# Designing an antibody Fv against arsenate reductase

The target is arsenate reductase (glutaredoxin) from Bacteroidota: MITIYHNNRCSKSRSGLEIVENSGKPFEVKKYLEDVPSEEELKNIISLLKIEPIELVRKNEVIWKENYKGKVLSDAEIISAMIQNPKLIERPIVVNGNQAIIGRPQEKILEIL

The starting Fv, numbered sequentially along each chain (H: for heavy, L: for light, with target residues unprefixed): VH: QVQLVQSGAEVKKPGASVKVSCKASGYTATSRDNHWVRQAPGQGLEYMGWIWSLNGDTNYAQKFQGRVTMTRDTSISTVYMEVRRLRSDDTAVYYCATGPIIGHVWGQGTLVTVSS VL: DIVMTQSPSSLSASVGDRVTITCRASQNIRDDLHWYQHEPGKAPKLLIYAASYLHGGVTSRFSGSGSGTDFTLTISTLQPEDFATYYCLQDESEPPTFGGGTKVDIK

Predicted complex (target, then binder):
């Protein structure tokens, strides 16, 4: 089962959704700004992406610059920041079974389909 | 192969409106993400905005907010871009483009000339 | 809006020269930077996407590098058909914005 974490205001997220749709495989869309991932779900995503939590953060967001930039934060604090402020979560994220990828550039999604 | 075909050149007077069409054709469905870019004579490329053709969502660059409207007719795989209250500095070649990357495919361009 | 500053605004070079064009963003855009070639009378053409990925069908004479705020397009061996204006575009932040362009004239 393929899941795409999607923001329709983002061009790369829209392009990623199109790639997933065109695969012809069953998938679900998670609008993570409205239906925020649980802590457990986000930890699993980060683990599948094989990245550090800080690498999933959109650091150009005003919320990040004003409240978190320059602080020494634990992984748990970074994850909590993204859960409390889901705009901080990088997108699109595509999960397929035990594989995940950030669709940037969006063609990378093809690697896990 | 996927192609974007735009409507033909237009000559308009100041104060009028122009509506340029961009029709997708080819073997596969085109991207739902359609972008508009223009180039005035002697100027660089200028980004105007996008339309998501599936649901009609739009976003316009600030300069064009209030004068530009993008719409679509999904039954004929066509998007439209309209500029109202034309001024002489709206004379430009107008391009549609689609993805998955902005400008993966381009329309051939539509010259709009605004003159008295 | 993110301001993209290209330099030089124009240049002249000979066939066979190595040409370097730069683009600077007013803030960090990561690698969300694309390069286009625009020849008079034709639609723009995508050359490089995501700073360094060569678009399919584009000659390997073109390459891109950089991340963050500073980006470079390189033409390794200039050919007569490379006479054009080159543009960078960022799509990290809405709205996408173009640089001012670099016109390449071939001597």
């Amino acid at each position: 089962m393929i899941t795409i974490y999607h923001n329709n205001r983002c061009s790369k997220s829209r392009s990623g959704l199109e790639i997933v749709e065109n695969s012809g495989k069953p998938f679900e869309v998670k609008k993570y700004l409205e239906d925020v991932p649980s802590e457990e779900e986000l930890k699993n995503i980060i683990s599948l992406l094989k990245i550090e939590p800080i690498e999933l953060v959109r650091k150009n967001e005003v919320i990040w610059k004003e409240n978190y930039k320059g602080k020494v934060l634990s992984d748990a604090e970074i994850i909590s920041a993204m859960i409390q402020n889901p705009k901080l979560i990088e997108r699109p994220i595509v999960v397929n079974g035990n594989q995940a990828i950030i669709g940037r550039p969006q063609e990378k999604i093809l690697e896990i389909l | 192969q996927v192609q974007l075909v735009q409507s033909g050149a237009e000559v308009k007077k100041p104060g009028a409106s122009v509506k340029v069409s961009c029709k997708a054709s080819g073997y596969t469905a085109t991207s739902r993400d359609n972008h508009w870019v223009r180039q005035a004579p002697g100027q660089g490329l200028e980004y105007m905005g996008w339309i998501w053709s599936l649901n009609g969502d739009t976003n316009y660059a600030q300069k064009f907010q209030g004068r530009v409207t993008m719409t679509r007719d999904t039954s004929i795989s066509t998007v439209y871009m309209e500029v109202r209250r034309l001024r002489s500095d709206d004379t430009a070649v107008y391009y549609c483009a689609t993805g998955p990357i902005i400008g993966h495919v381009w329309g051939q361009g539509t010259l709009v000339t605004v003159s008295s | 809006d993110i301001v993209m500053t290209q330099s030089p605004s124009s240049l002249s070079a000979s066939v066979g020269d190595r040409v370097t064009i730069t683009c600077r963003a007013s803030q960090n855009i990561r690698d969300d930077l694309h390069w286009y070639q625009h020849e008079p009378g034709k639609a723009p053409k995508l050359l490089i996407y995501a700073a360094s990925y060569l678009h399919g069908g584009v000659t390997s004479r073109f390459s891109g590098s950089g991340s963050g705020t500073d980006f470079t397009l390189t033409i390794s061996t200039l050919q007569p058909e490379d006479f054009a204006t080159y543009y960078c575009l960022q799509d990290e932040s809405e709205p996408p914005t173009f640089g001012g362009g670099t016109k390449v004239d071939i001597k």

Every structure and outcome here is a computed prediction, not an experimental result.

## Round 1: H:P100R

H:P100, in CDR-H3, hydrogen-bonds through its backbone to the target's S15 and Q106. With H:P100R, predicted binding holds about steady. Arginine keeps those bonds and adds a contact with I19. The bonds belong to the main chain, which probably explains why such a different side chain is tolerated. Proline stays.

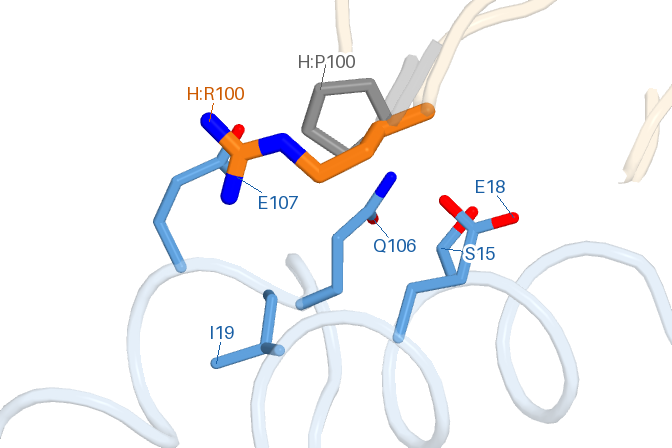
H:P100R near S15, E18, I19, Q106 and E107, with the old side chain gray, the new one orange and target residues blue. Dashes in these pictures mark polar contacts in a single prediction; some don't hold up in repeat predictions, and the text doesn't count them.

## Round 2: H:S31R

H:S31, in CDR-H1, only grazes E18. The computed outcome of H:S31R is no real change in binding. Arginine lies against helical L17 and E21, making a salt bridge and a backbone hydrogen bond with the latter. Elsewhere H:W52 gains contact with N8 while H:D57 loses its bond to it, so gains and losses may cancel. The swap is not kept.

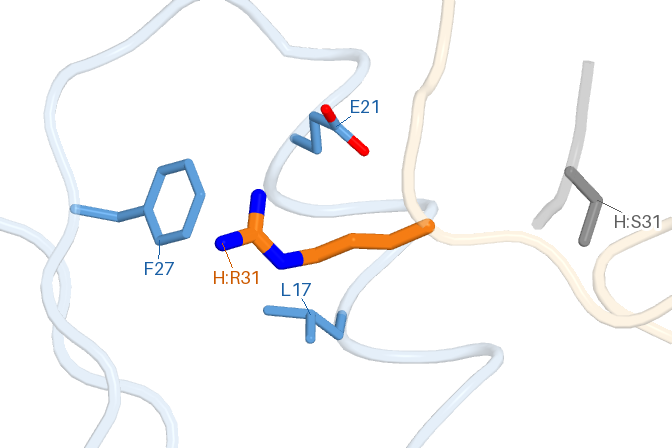
H:S31R with L17, E21 and F27, the old binder superimposed on the new pose.

## Round 3: H:N55D + L:H55Y

H:N55, in CDR-H2, brushes N8, and L:H55, in CDR-L2, has no steady contact. The double variant's modelled interaction gains strength, and it becomes the baseline.

Neither new residue settles against the target. Instead, H:D57 forms a salt bridge with R9, H:W52 meets N8, and the H:T30 backbone bonds to E21. The benefit looks indirect, and we cannot assign it to either swap.

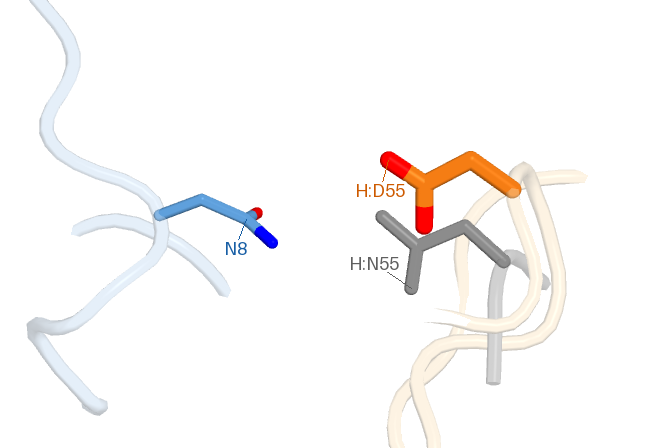
H:N55D beside the target's N8.

## Round 4: L:Y49N

L:Y49 is a framework residue resting against P105 and E107. Set against the baseline, L:Y49N is predicted to bind far worse and is dropped. Asparagine hardly reaches E107 and leaves P105 altogether, while H:T30 and H:S31 lose their bonds to E21. An aromatic ring makes a good flat partner for proline, and a small amide probably cannot replace that surface.

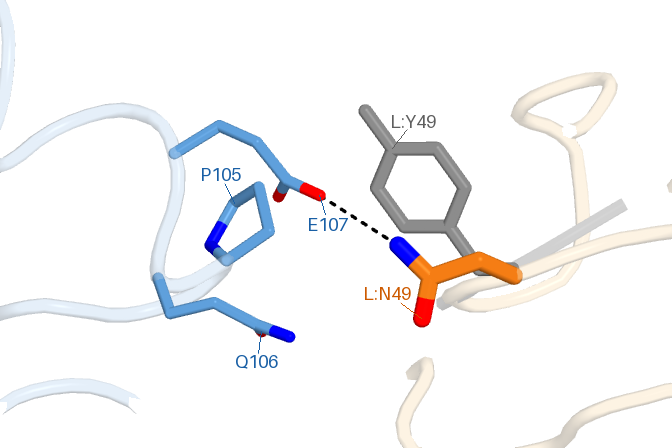
L:Y49N with P105, Q106 and E107.

## Round 5: L:N28Y

L:N28, in CDR-L1, sits against N60 in a target loop. The L:N28Y complex is expected to bind much less tightly, so asparagine stays. Tyrosine makes a backbone hydrogen bond to N60, but the distant bonds from H:T30 and H:S31 to E21 disappear. The bulky ring may shift the whole Fv, though the local contacts do not explain so large a loss.

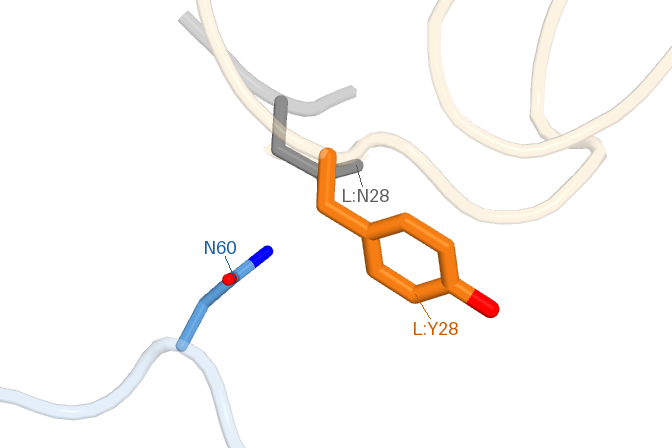
L:N28Y beside N60.

## Round 6: H:R32S

H:R32, in CDR-H1, has only a glancing contact with E18. With H:R32S, computed binding stays about level, and the baseline stands. Serine hydrogen-bonds to E18, H:Y27 picks up N22 and H:S31 meets L17, while L:N28 comes away from N60. Contacts seem to be redistributed with no net benefit.

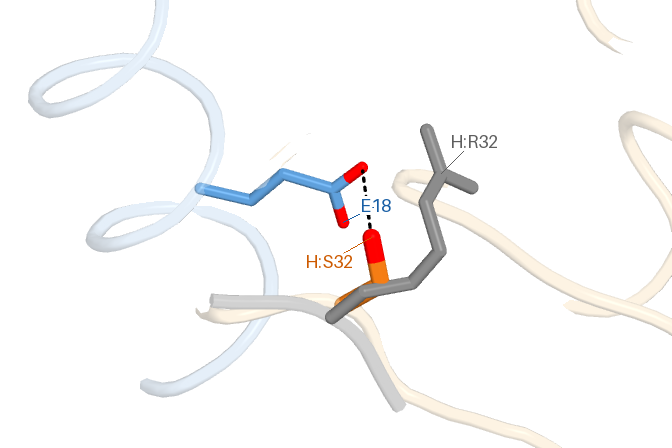
H:R32S beside E18.

## Round 7: L:D32V

L:D32, in CDR-L1, forms salt bridges with K12 and R104. The predicted outcome of L:D32V is a large loss of binding, and it is discarded. The variant cannot be placed reliably on the target, so there are no new contacts to interpret. Valine offers these basic residues neither charge nor hydrogen bonds, which is the likely problem.

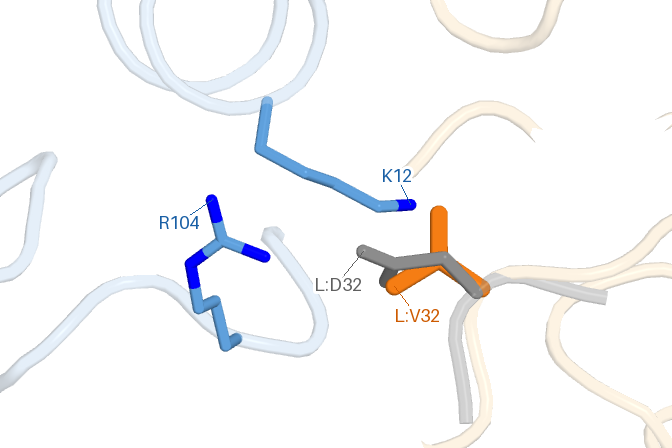
L:D32V with K12 and R104.

## Round 8: L:D32T

The same aspartate, bridging K12 and R104, now becomes threonine. The modelled interaction loses strength against the baseline, though less than with valine. Threonine hydrogen-bonds to K12 and L:E92 takes up a salt bridge with R104, but heavy-chain backbone bonds to E21 and Q106 are lost. A hydroxyl appears to be only a partial substitute for the carboxylate, so aspartate stays.

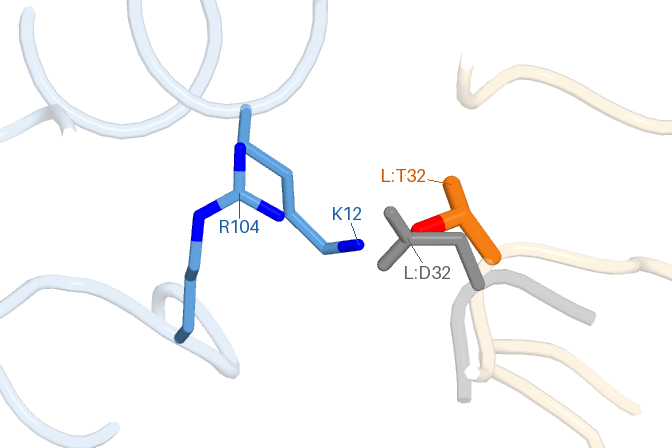
L:D32T with K12 and R104.

## Round 9: H:I102T

H:I102, in CDR-H3, makes no lasting contact with the target. Compared with the baseline, H:I102T is predicted to bind better, and it is carried forward.

Threonine itself just skims S11. Its neighbor H:I101 now meets Q106, H:S31 bonds to E18, and H:R32 forms a salt bridge with E21, as H:T30 and H:S31 give up their bonds to that glutamate. A smaller, more polar residue may let the loops seat differently.

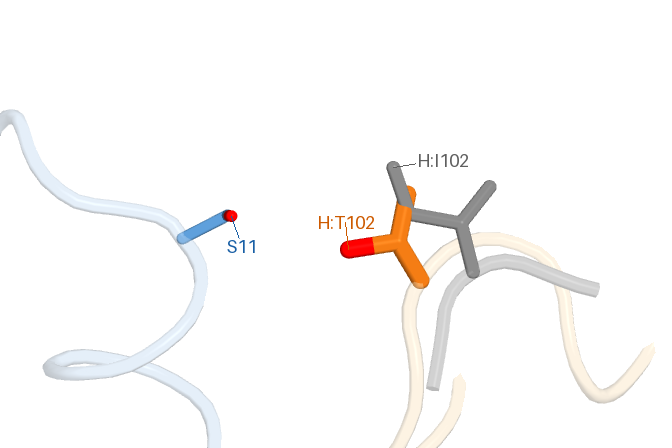
H:I102T beside S11.

## Round 10: H:W52Y

H:W52, in CDR-H2, spreads across N8, R14, L17 and E18. The H:W52Y complex is computed to bind far less tightly, and tryptophan stays. Tyrosine holds N8 and R14 but misses L17 and E18. The backbone bonds from H:R32 and H:D33 to E18 go too, as does the H:I101 contact with Q106. A single ring seems too small to cover this face of the helix.

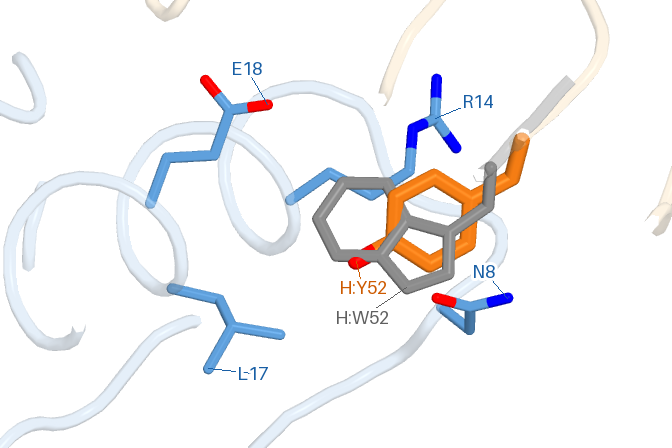
H:W52Y with N8, R14, L17 and E18.

## Round 11: H:W52Y + H:H104G

Tyrosine again replaces the tryptophan covering N8, R14, L17 and E18, this time with a swap at H:H104, a CDR-H3 residue without steady contact. With the pair, predicted binding weakens, and neither is kept.

Tyrosine still reaches only N8 and R14, and CDR-H1 loses bonds to E18. Glycine has no stable partner, but H:D55 bonds to N8 and L:A50 meets P105. The loss is smaller than with H:W52Y alone, so glycine may compensate indirectly.

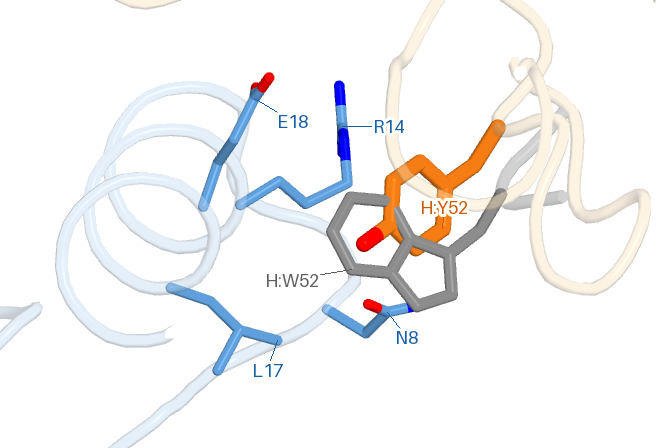
H:W52Y from the round 11 pair, with N8, R14, L17 and E18.

## Round 12: H:W52Y + H:G103M

Here the same swap of the broadly contacting tryptophan is paired with one at H:G103, also in CDR-H3 and without a steady partner. The modelled outcome is a large loss of binding, leaving the baseline unchanged. Methionine finds no lasting contact, tyrosine again misses L17 and E18, and CDR-H1 bonds to E18 are lost. The missing indole is probably explanation enough.

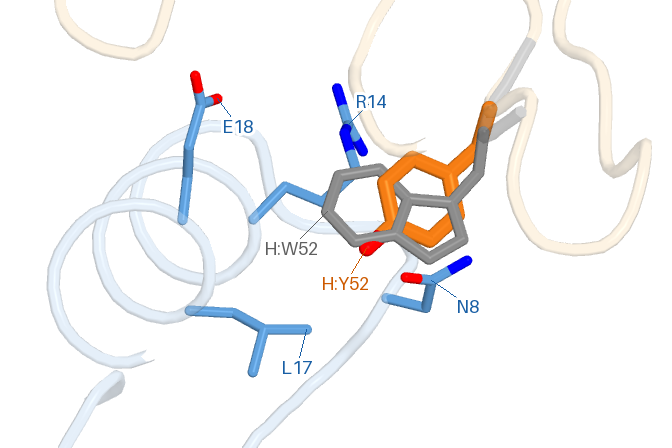
H:W52Y from the round 12 pair, with N8, R14, L17 and E18.

## Round 13: H:N59Q + L:E94D

H:N59, in CDR-H2, lightly touches R9, while L:E94, in CDR-L3, brushes R9 and R14. The variant's predicted interaction loses strength, and both swaps are dropped. Each new residue only grazes R9, and H:I101 leaves Q106. The shorter acid no longer reaches R14, which may matter, but these faint contacts explain little and the swaps' effects cannot be separated.

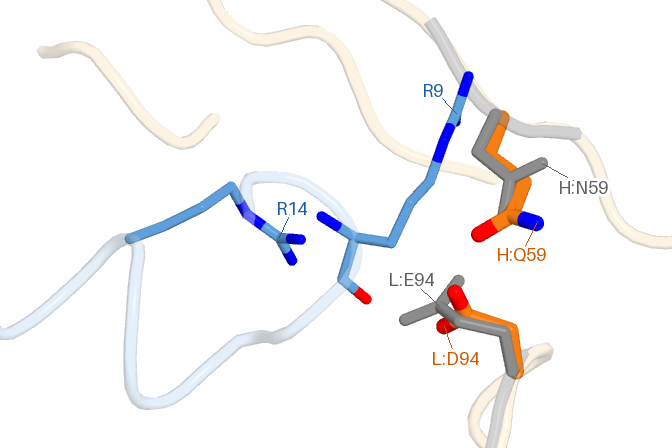
L:E94D and H:N59Q with R9 and R14.

## Round 14: L:Y49R

In the current baseline, L:Y49 lies against P105 and E107 and also hydrogen-bonds to E107. Relative to that, L:Y49R is expected to bind far worse and is set aside. Arginine makes a salt bridge with E107 but gives up P105, and H:S31 loses its bond to E18. As with asparagine, the ring's packing seems to be what is missed, and a complementary charge does not make up for it.

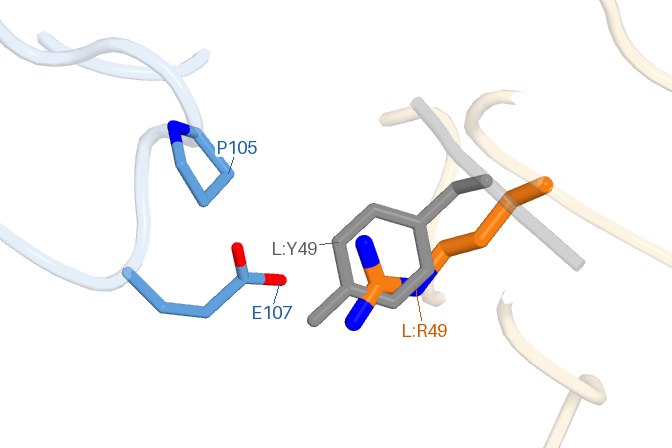
L:Y49R with P105 and E107.

## Round 15: L:R30N + L:Y49E

L:R30, in CDR-L1, forms a salt bridge with E90 while sitting near the like charges of R58, R91 and R104. L:Y49 covers P105 and E107. The double variant is predicted to bind much less tightly, and the baseline stands.

Asparagine escapes the positive cluster but loses E90, and glutamate gives up P105 while placing a negative charge near E107. Earlier results at L:Y49 make that swap a plausible cause, but L:R30N cannot be judged separately.

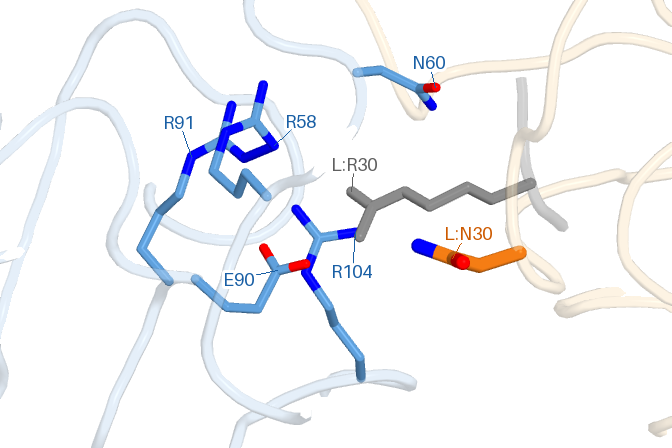
L:R30N with R58, N60, E90, R91 and R104.

## Round 16: H:S31N

H:S31 now hydrogen-bonds to E18. With H:S31N, computed binding improves, and this becomes the baseline.

Asparagine nestles against L17 and E21, bonding to E21 through both backbone and side chain. H:Y27 engages E18 and H:T30 regains E21, while H:R32 and H:D33 lose their backbone bonds to E18 and H:R32 its salt bridge with E21. A compact amide may fit this helix especially well. Arginine reached the same residues without benefit in round 2, although on a different baseline.

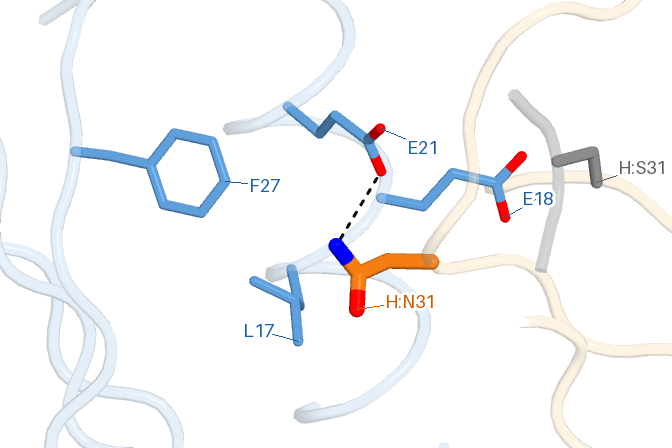
H:S31N with L17, E18, E21 and F27, the old binder superimposed on the new pose.

## Round 17: L:N28E

L:N28 still rests against N60. The predicted outcome of L:N28E is no real change in binding, so asparagine is retained. Glutamate preserves the N60 contact without gaining a charged partner. Taken with the tyrosine result, this suggests room for a flexible polar side chain but not for a bulky ring.

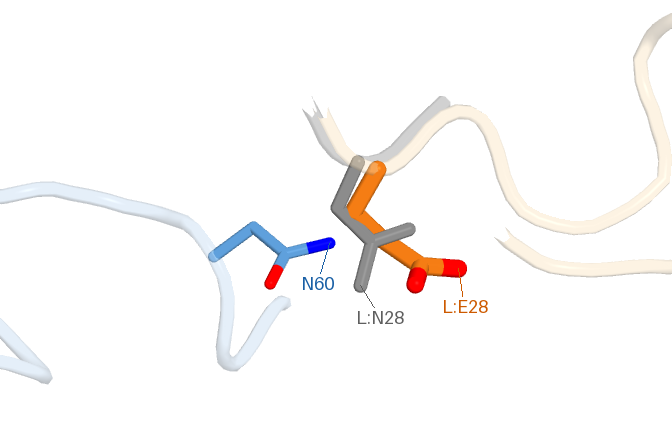
L:N28E beside N60.

## Round 18: H:W52D

H:W52 now covers N8, R14 and L17. The modelled interaction of H:W52D is far weaker than the baseline's, and the swap is dropped. Aspartate only skims N8 and forms no salt bridge with R14. H:R32 gains L17 and E21, but H:Y27 loses its packing against E18 and H:T30 its bonds to E21. As with tyrosine, lost surface is the likely cause.

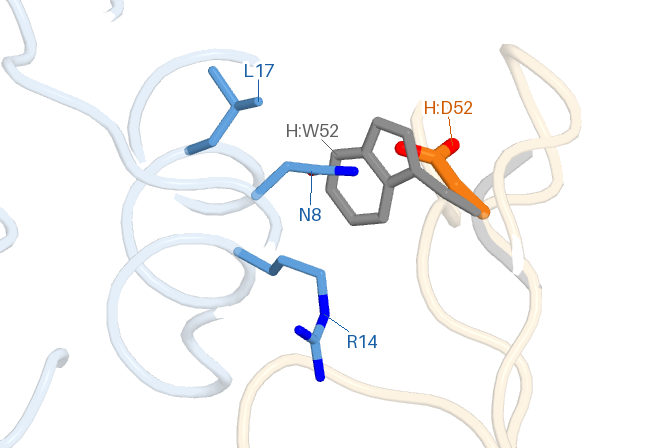
H:W52D with N8, R14 and L17.

## The final design and what the target wants

The best design is the round 16 baseline, carrying H:N55D + L:H55Y + H:I102T + H:S31N. It is predicted to bind far better than the starting Fv, with a confidently modelled interface.

Its sequence is: VH: QVQLVQSGAEVKKPGASVKVSCKASGYTATNRDNHWVRQAPGQGLEYMGWIWSLDGDTNYAQKFQGRVTMTRDTSISTVYMEVRRLRSDDTAVYYCATGPITGHVWGQGTLVTVSS VL: DIVMTQSPSSLSASVGDRVTITCRASQNIRDDLHWYQHEPGKAPKLLIYAASYLYGGVTSRFSGSGSGTDFTLTISTLQPEDFATYYCLQDESEPPTFGGGTKVDIK

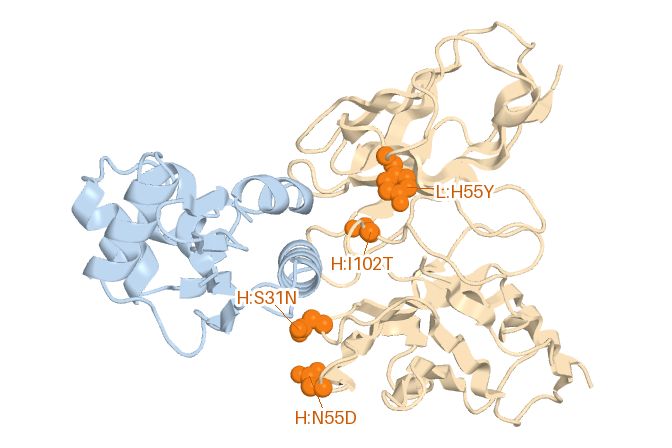
The final complex, with the target pale blue, the binder pale orange and side chains that differ from the start as orange spheres.

The predictions favor keeping broad aromatic surfaces: tryptophan at H:52 across N8, R14 and L17, and tyrosine at L:49 against P105 and E107. They also favor an acid at L:32 for K12 and R104. Other acids complement this basic region in the final model, with H:D33 and L:E94 at R14, H:D57 at R9 and L:D91 at K12, although none was swapped alone.

Along the helix bearing L17, E18 and E21, the favored partners are neutral hydrogen-bonding residues, notably asparagine at H:31, supported by H:Y27 and H:T30. H:100 holds S15 and Q106 through its backbone and tolerates proline or arginine. Residues with little direct contact matter too: threonine is preferred to isoleucine at H:102, and H:N55D + L:H55Y is favored as a pair.

The predictions argue against shrinking H:W52, replacing the L:Y49 ring, neutralizing L:D32 or putting a bulky ring at L:28. A new salt bridge alone is a poor guide, since it brings no predicted gain at H:31 and does not compensate for lost packing at L:49.